Reading an antibody interface with cytochrome c

The starting design is an antibody Fv that sits against a largely helical surface of a Saprospiraceae cytochrome c. All structures and binding outcomes here come from computation, not measurement.

Target: MPLTSHYHILLSALLCILACSSLQKWQPLDTDLVNVQHHHPDIKIQDLKTGYKLYIEKCSGCHALHHPSEYSITQWDSILPEMFSQAKINNPNEKLFIKQYLYSKTKSQN

Starting design: VH: EVKLEESGGGLVQPGGSLKLSCAASGFTISGSWMSWVRQTPDKRLELVAATDGFRDDKYYPDSVKGRFTISRDRAKNTLYLQMSSLKSEDTAMYYCTRLGGINSGGDSYWGQGTLVTVSA VL: DIVMTQSQKFMSTSVGDRVTVTCKASQNIKSDLAWYQQKPGQSPKGLIYSASNRASGVPDRFIGSGSGTDFTLTISNVQSGDLAEYFCQQIFDAALTFGAGTKLELK

This is the structural model for those sequences.
């Protein structure tokens, strides 16, 4: 294998590692459940994972994604109607799961 | 066992007010879209209010907007419908419903209904 | 609002028959459709969700199909207990609009 081929393989591996590390900050964690359990005592990690997948899948093709912690809960309440409209998210269950995920990444207010 | 139980229906004069209650058991209402659906004497079903139990997103059709208010008491796991400025066309059986959810196998639930009659 | 049309208000059938109830949406709603059964004097009961999935405890003779704008509920081997009213509902947006219902009667 020529040296240029090793460089392309190493560069591709580095880009994959950087992409995975960036997305890991966004992944639902068990500790995130605490932030929303006051409002939804029965919430499970799978509910947050569902919301995360919907957020990434529905919003990544239209606009630059915002990290959930970039905004407070009240700021998200103001942003979400336009975001849902632009992403053509009308389904009430999808909106609910996305909101639960986003709010789990903000600091709890009690 | 999931259970929904409506109460508070009755006879009321036009222009009057009434508050319906829906006690939920077997699940918490905060994780679901909850709604009030009425069935008029001709058997048609009409949504009159819906909310998520998480952040209070609400929907009202134009026929009741400004007159009806959906709310909840999370501690009592109870959904409410405050109705005001009642009209004869509001006469119906009022059902509390839970919309089938993504992670709950899609099952929806309906209570037994509570009758509201608006008559002079 | 999305209008849900059930063009047949009444359908006559016999025990053992196969019947098809139709529901048409005024716009593409993907597969975001539910079917409900209401027997006389009872509350509606969830029958089908996501256009084709049976709710818990629903017999496999109830078959939901369709996507987009055209949906059907097929009941094979009709039983006397299936004589009820059937409603479709769109779950595509928060208006959660119902069809007017189709009543299945014994011939």
């Amino acid at each position: 294998m020529p040296l240029t081929s090793h460089y392309h393989i190493l560069l591709s591996a580095l880009l994959c590692i950087l992409a995975c590390s960036s997305l890991q900050k966004w992944q639902p964690l068990d500790t995130d459940l605490v932030n929303v359990q006051h409002h939804h005592p029965d919430i499970k990690i799978q509910d947050l994972k569902t919301g995360y997948k919907l957020y990434i899948e529905k919003c990544s093709g239209c606009h630059a994604l915002h990290h959930p912690s970039e905004y407070s809960i009240t700021q998200w309440d103001s942003i979400l109607p336009e975001m849902f409209s632009q992403a053509k998210i009308n389904n009430p269950n999808e909106k609910l799961f996305i909101k639960q995920y986003l709010y789990s990444k903000t600091k709890s207010q009690n | 066992e999931v259970k929904l139980e409506e109460s508070g229906g009755g006879l009321v004069q036009p222009g009057g007010s009434l508050k319906l209650s829906c006690a939920a058991s077997g699940f918490t209402i905060s994780g679901s879209w909850m709604s009030w659906v009425r069935q008029t004497p001709d058997k048609r079903l009409e949504l009159v209010a819906a909310t998520d139990g998480f952040r209070d997103d609400k929907y009202y059709p134009d026929s009741v907007k400004g007159r009806f208010t959906i709310s909840r008491d999370r501690a009592k796991n109870t959904l409410y419908l405050q109705m005001s400025s009642l009209k004869s066309e509001d006469t119906a059986m009022y059902y509390c419903t839970r919309l089938g959810g993504i992670n709950s196998g899609g099952d929806s639930y309906w209570g037994q209904g509570t009758l509201v009659t608006v008559s002079a | 609002d999305i209008v849900m049309t059930q063009s047949q208000k009444f359908m006559s059938t016999s025990v053992g028959d196969r019947v098809t109830v139709t529901c048409k949406a005024s716009q593409n709603i993907k597969s975001d459709l539910a079917w409900y059964q209401q027997k006389p004097g009872q509350s509606p009961k969830g029958l089908i969700y996501s256009a084709s999935n049976r709710a818990s405890g629903v017999p496999d003779r109830f078959i939901g199909s369709g996507s987009g704008t055209d949906f059907t509920l097929t009941i094979s081997n009709v039983q006397s207990g299936d004589l009820a009213e059937y409603f479709c509902q769109q779950i595509f947006d928060a208006a959660l609009t119902f069809g007017a219902g189709t009543k299945l009667e014994l011939k």

Numbering runs sequentially along each chain. Antibody residues are labelled heavy-chain or light-chain; unlabelled residues are the target's. CDR-H1 lies along the loop around Asp42, CDR-H2 meets the helix bearing Leu96 and Lys99, CDR-H3 reaches Phe97 and Asp47, and the light chain holds Asn91. The starting design is the first running best.

Q: Heavy-chain Ser32 grazes Leu96, heavy-chain Leu99 grazes Pro92 and Asn93, and heavy-chain Asn103 hydrogen-bonds to Asp47 and Thr50 while resting on Phe97. How do heavy-chain S32I, L99Q and N103R alter recognition?

A: Predicted recognition worsens. The arginine forms a salt bridge with Asp47 and bonds to the Asp42 backbone, but leaves Thr50 and Phe97. The other two residues still make little contact. A short amide may fit better than a long cation here, though the three mutations cannot be separated.

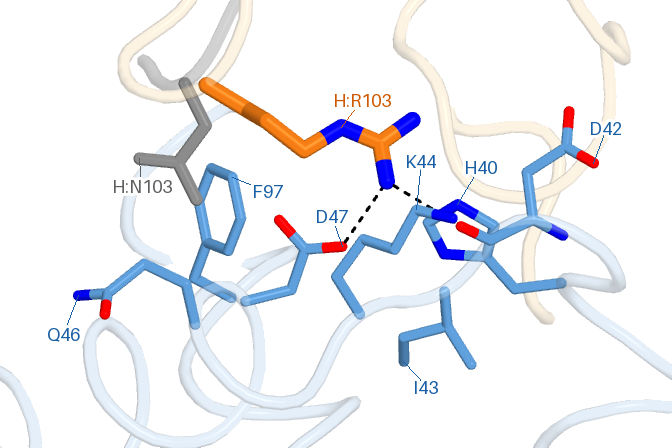
Heavy-chain N103R near Asp42, Asp47 and Phe97, with the old side chain gray, the new one orange and target residues blue. Dashes in these pictures mark polar contacts in a single prediction; the description keeps to bonds found in a majority of the models.

Q: Heavy-chain Ser32 only skims Leu96, as light-chain Ala94 does Asn90 and Pro92. Heavy-chain S32E with light-chain A94G would impair recognition. True?

A: True, and severely so in the prediction. The mutant has no reliable pose. Added charge or a looser loop could be responsible, but such faint original contacts explain little.

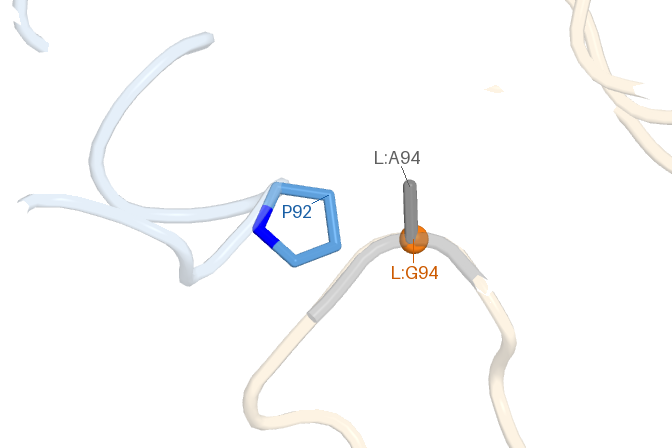
Light-chain A94G beside Pro92.

Q: Heavy-chain Phe54 nestles among Val36, His39, Leu96, Lys99, Gln100 and Tyr103. Heavy-chain Arg55 pairs with Asp77 and leans on Tyr103, and light-chain Asp32 hydrogen-bonds to Asn91. After heavy-chain F54G and R55I and light-chain D32N, how well does the antibody bind?

A: Far less well, by prediction, and it cannot be placed with confidence. Removing a well-surrounded ring and a salt bridge together plausibly costs CDR-H2 its grip.

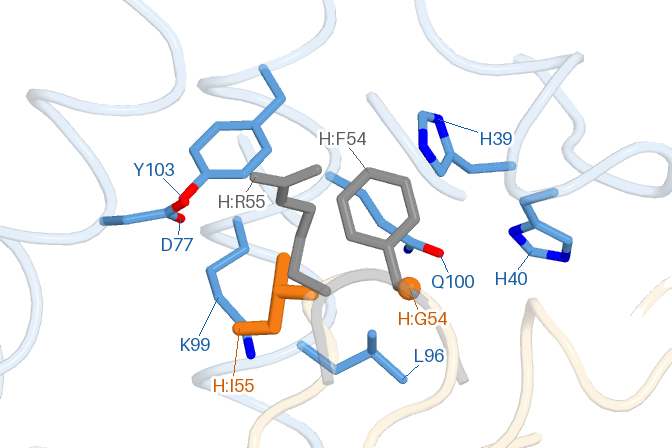
Heavy-chain F54G and R55I, laid onto the earlier pose, near Asp77, Leu96, Lys99 and Tyr103.

Q: Heavy-chain Asp52 contacts Leu96 and forms a salt bridge with Lys99. Heavy-chain Ile102 lies against Asn93, Glu94 and Phe97, and light-chain Asp93 brushes Asn90 and Pro92. What happens to affinity with heavy-chain D52N and I102V and light-chain D93N?

A: Predicted affinity falls steeply, leaving no dependable pose. The mutations look conservative, yet asparagine cannot form a salt bridge and valine offers less surface for packing. Either might matter.

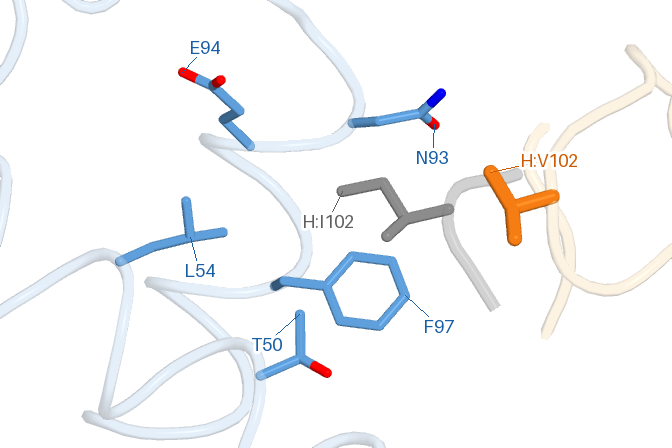
Heavy-chain I102V, laid onto the earlier pose, near Asn93, Glu94 and Phe97.

Q: Heavy-chain Gly53 just reaches His39, heavy-chain Phe54 fills the pocket between Val36 and Tyr103, and the heavy-chain Gly100 backbone bonds to Asn93. How do heavy-chain G53S, F54M and G100E alter recognition?

A: Computed recognition is much worse, and the pose is uncertain. Flexible methionine may be a poor substitute for a flat ring, although replacing two glycines could also strain the loops.

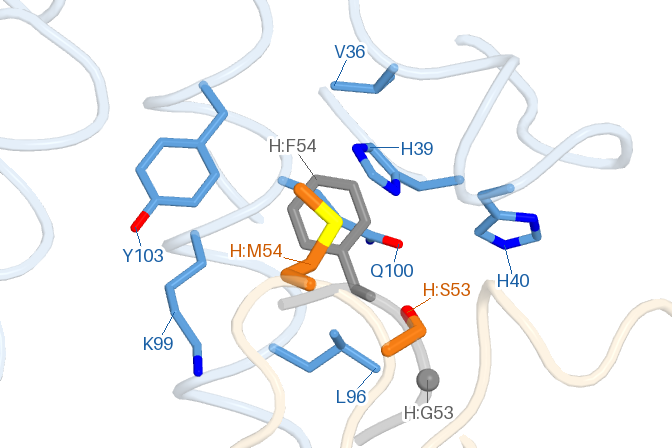
Heavy-chain F54M and G53S near Val36, His39, Leu96 and Tyr103.

Q: Heavy-chain Gly31 skims His40, Leu96 and Gln100. Heavy-chain Trp33 covers Pro92 and Leu96 and bonds to the Pro92 backbone, while light-chain Asp93 brushes Asn90 and Pro92. Heavy-chain G31S and W33Y with light-chain D93N would impair recognition. True?

A: Not true; recognition is predicted to improve, and this mutant becomes the running best. The serine packs against Ile43, and its backbone bonds to Gln100. The tyrosine keeps only the Pro92 packing, and the asparagine remains peripheral. A snugger CDR-H1 may explain the gain, though no mutation is isolated.

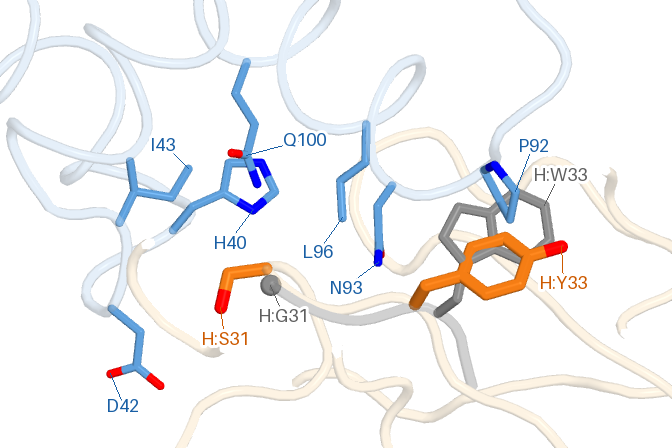
Heavy-chain G31S and W33Y near Ile43, Pro92, Leu96 and Gln100.

Q: Heavy-chain Thr28 packs against Asp42 and bonds to it through both backbone and side chain. Heavy-chain Asp52 pairs with Lys99, and heavy-chain Ser104 hydrogen-bonds to Asp47. After heavy-chain T28S, D52N and S104G, how well does the antibody bind?

A: Much less well than the running best, in the prediction, with no trustworthy pose. Both mutants carrying heavy-chain D52N fare this way, which suggests that the charge facing Lys99 matters. The lost hydroxyl beside Asp47 may contribute too.

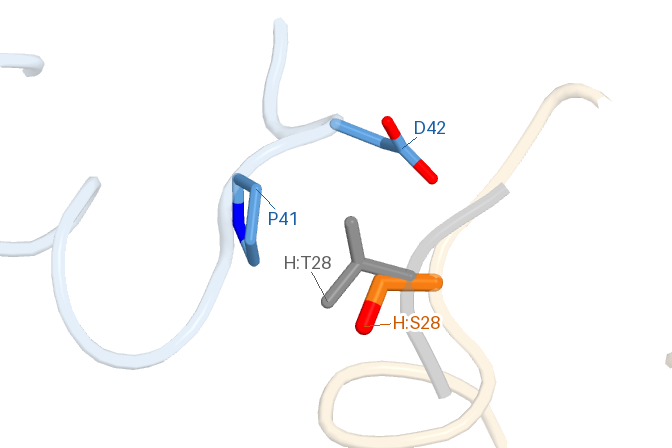
Heavy-chain T28S beside Pro41 and Asp42.

Q: Heavy-chain Ser32 still has only a glancing contact with Leu96, as does light-chain Ala94 with Asn90 and Pro92. What happens to affinity with heavy-chain S32H and light-chain A94D?

A: Predicted affinity rises, and both mutations join the running best. The histidine packs against Asp42 and hydrogen-bonds to it, while the aspartate forms a salt bridge with Lys95. These gains apparently outweigh a few losses, including a bond from heavy-chain Thr28 to Asp42. Each new side chain complements a target charge, something the earlier isoleucine, glutamate and glycine at these positions are ill-equipped to do.

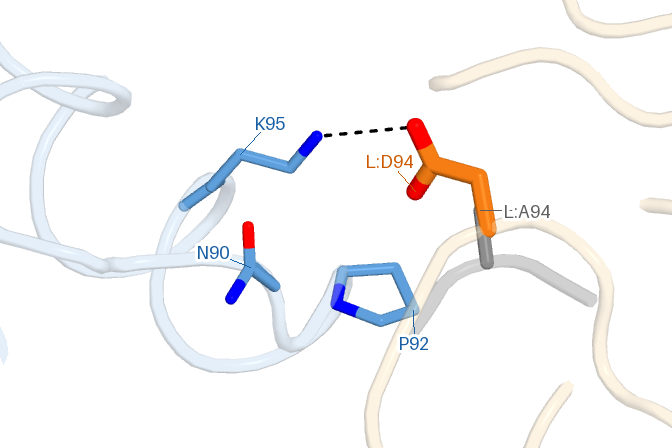
Light-chain A94D near Asn90, Pro92 and Lys95.

Q: Heavy-chain Gly101 hardly reaches Asn93. How does heavy-chain G101N alone alter recognition?

A: Modelled recognition improves, and the mutation is carried forward. The asparagine lies against Asn93 and Phe97, and heavy-chain Asn103 gains a bond to the Gln46 backbone. A modest side chain probably fills spare room and settles CDR-H3.

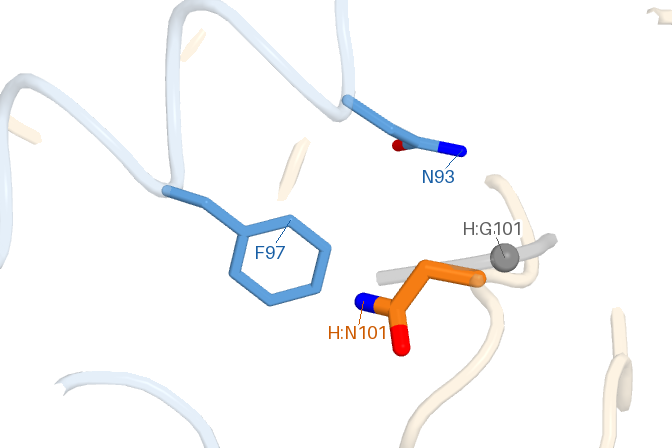
Heavy-chain G101N beside Asn93 and Phe97.

Q: Heavy-chain Ser31 now contacts His40 and Asp42, bonding to the latter's backbone. The pocket around heavy-chain Phe54 now includes His40 and Ile43, and heavy-chain Asn101 rests on Asn93 and Phe97. Heavy-chain S31L, F54W and N101Y would impair recognition. True?

A: True; the predicted loss is large. The tryptophan retains only His40, Gln100 and Tyr103. The leucine adds Ile43 but loses the hydrogen bond, and the tyrosine trades Asn93 for Asp47. Neighbouring CDR-H1 bonds to His39, His40 and Asp42 also disappear, suggesting that the combined bulk unseats the loops.

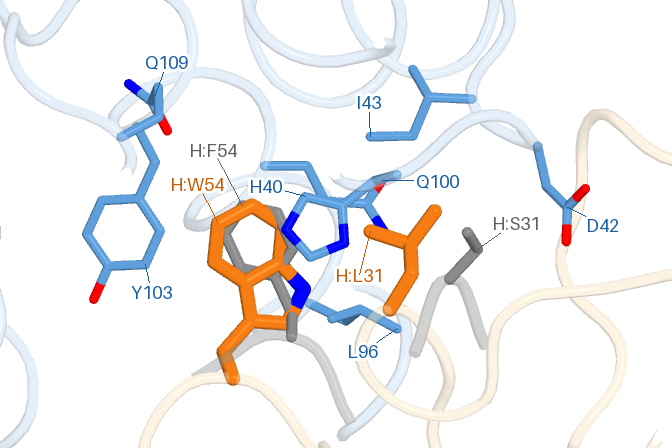
Heavy-chain F54W and S31L near His40, Asp42, Ile43, Gln100 and Tyr103.

Q: Heavy-chain Phe54 occupies its pocket by Leu96, while the backbones of heavy-chain Gly100 and light-chain Phe92 bond to Asn93 and Asn91, respectively. After heavy-chain F54D and G100R and light-chain F92V, how well does the antibody bind?

A: It is expected to bind far more weakly, and no convincing pose emerges. A carboxylate among Val36, Ile43 and Leu96 is a likely liability, since it must shed water and cannot replace the ring's packing.

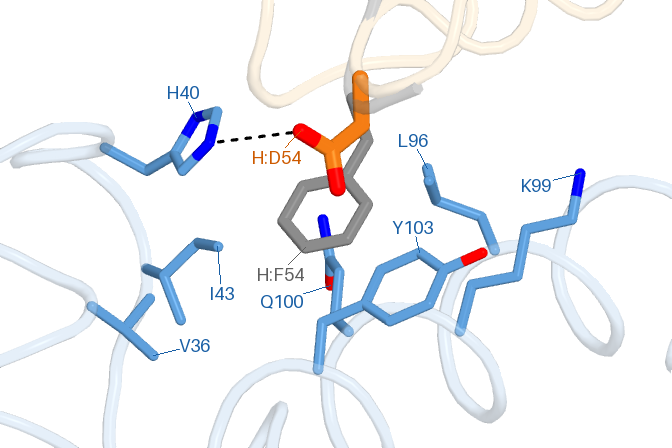
Heavy-chain F54D near Val36, Ile43, Leu96 and Tyr103.

Q: Heavy-chain Arg55 pairs with Asp77 and leans on Tyr103. Heavy-chain Asn103 bonds to Gln46, Asp47 and Thr50 and touches Phe97, while light-chain Asn93 skims Asn90 and Pro92. What happens to affinity with heavy-chain R55I and N103T and light-chain N93L?

A: Computed affinity drops sharply. The isoleucine touches Asp77 and Lys99 but cannot pair with either charge. The threonine stays against Gln46 and Phe97 but bonds only to Asp47, and the leucine packs against Asn90. The new packing seems a poor exchange for the lost polar bonds.

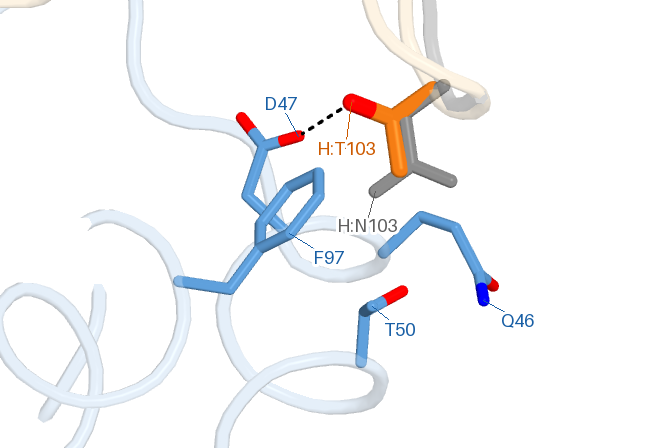
Heavy-chain N103T near Gln46, Asp47, Thr50 and Phe97.

Q: Heavy-chain Gly100 holds Asn93 through a backbone hydrogen bond. How does heavy-chain G100A alter recognition?

A: Predicted recognition is essentially unchanged, so the running best keeps glycine. The bond survives, and the methyl group apparently adds nothing.

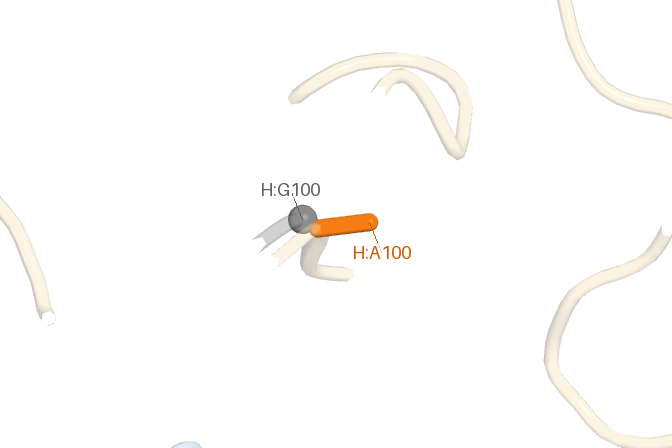
Close-up of heavy-chain G100A.

Q: At that same glycine, whose backbone bonds to Asn93, heavy-chain G100R would impair recognition. True?

A: True, in the prediction. The bond persists, so the contacts do not explain the decline. Since alanine is tolerated, bulk or charge may be unwelcome, which also fits the earlier mutants with glutamate or arginine here.

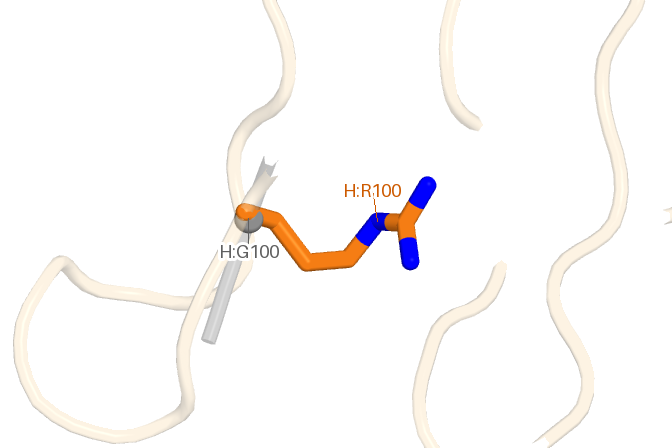
Close-up of heavy-chain G100R.

Q: Light-chain Phe92 shares a backbone-to-backbone hydrogen bond with Asn91. After light-chain F92Y, how well does the antibody bind?

A: Probably about as well as before, by prediction, and the mutation is not kept. The tyrosine preserves the bond and adds contact with Asn90, which seems worth little.

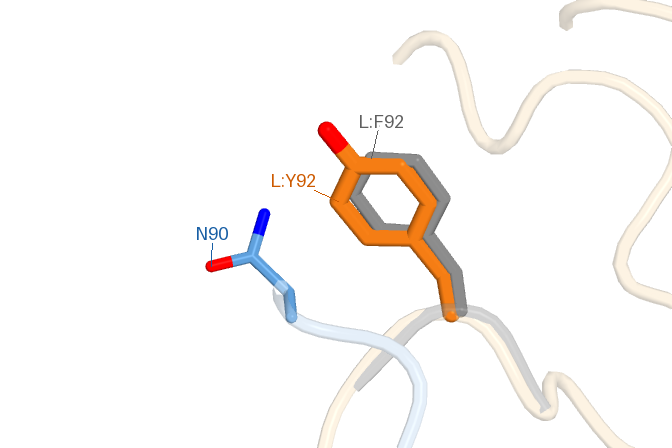
Light-chain F92Y beside Asn90.

The overall best carries heavy-chain G31S, S32H, W33Y and G101N with light-chain D93N and A94D. It is predicted to bind far better than the starting design, in a confidently modelled pose.

Final design: VH: EVKLEESGGGLVQPGGSLKLSCAASGFTISSHYMSWVRQTPDKRLELVAATDGFRDDKYYPDSVKGRFTISRDRAKNTLYLQMSSLKSEDTAMYYCTRLGNINSGGDSYWGQGTLVTVSA VL: DIVMTQSQKFMSTSVGDRVTVTCKASQNIKSDLAWYQQKPGQSPKGLIYSASNRASGVPDRFIGSGSGTDFTLTISNVQSGDLAEYFCQQIFNDALTFGAGTKLELK

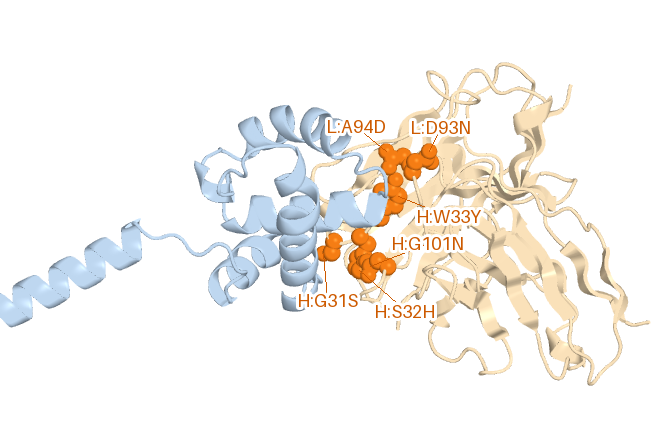
The final complex, with the target pale blue, the antibody pale orange and side chains that differ from the start as orange spheres.

What does this target want? The predictions favor phenylalanine at heavy-chain 54, in the pocket by Leu96 and Tyr103, flanked by complementary charges: heavy-chain Asp52 and Asp57 for Lys99, and heavy-chain Arg55 for Asp77. They favor polar residues at heavy-chain 31 and 32 against the Asp42 loop, and an acid at light-chain 94 facing Lys95. In CDR-H3 they favor asparagine at 101 against Asn93 and Phe97, asparagine at 103 bonding to Gln46, Asp47 and Thr50, and glycine or alanine at 100. Either phenylalanine or tyrosine serves at light-chain 92, whose backbone holds Asn91.

The same predictions argue against replacing heavy-chain Phe54, removing the CDR-H2 charges, crowding the loops with larger side chains, or placing arginine at heavy-chain 100. Only the preferences at heavy-chain 100 and 101 and light-chain 92 rest on single mutations; the others are inferred from contacts and combined changes.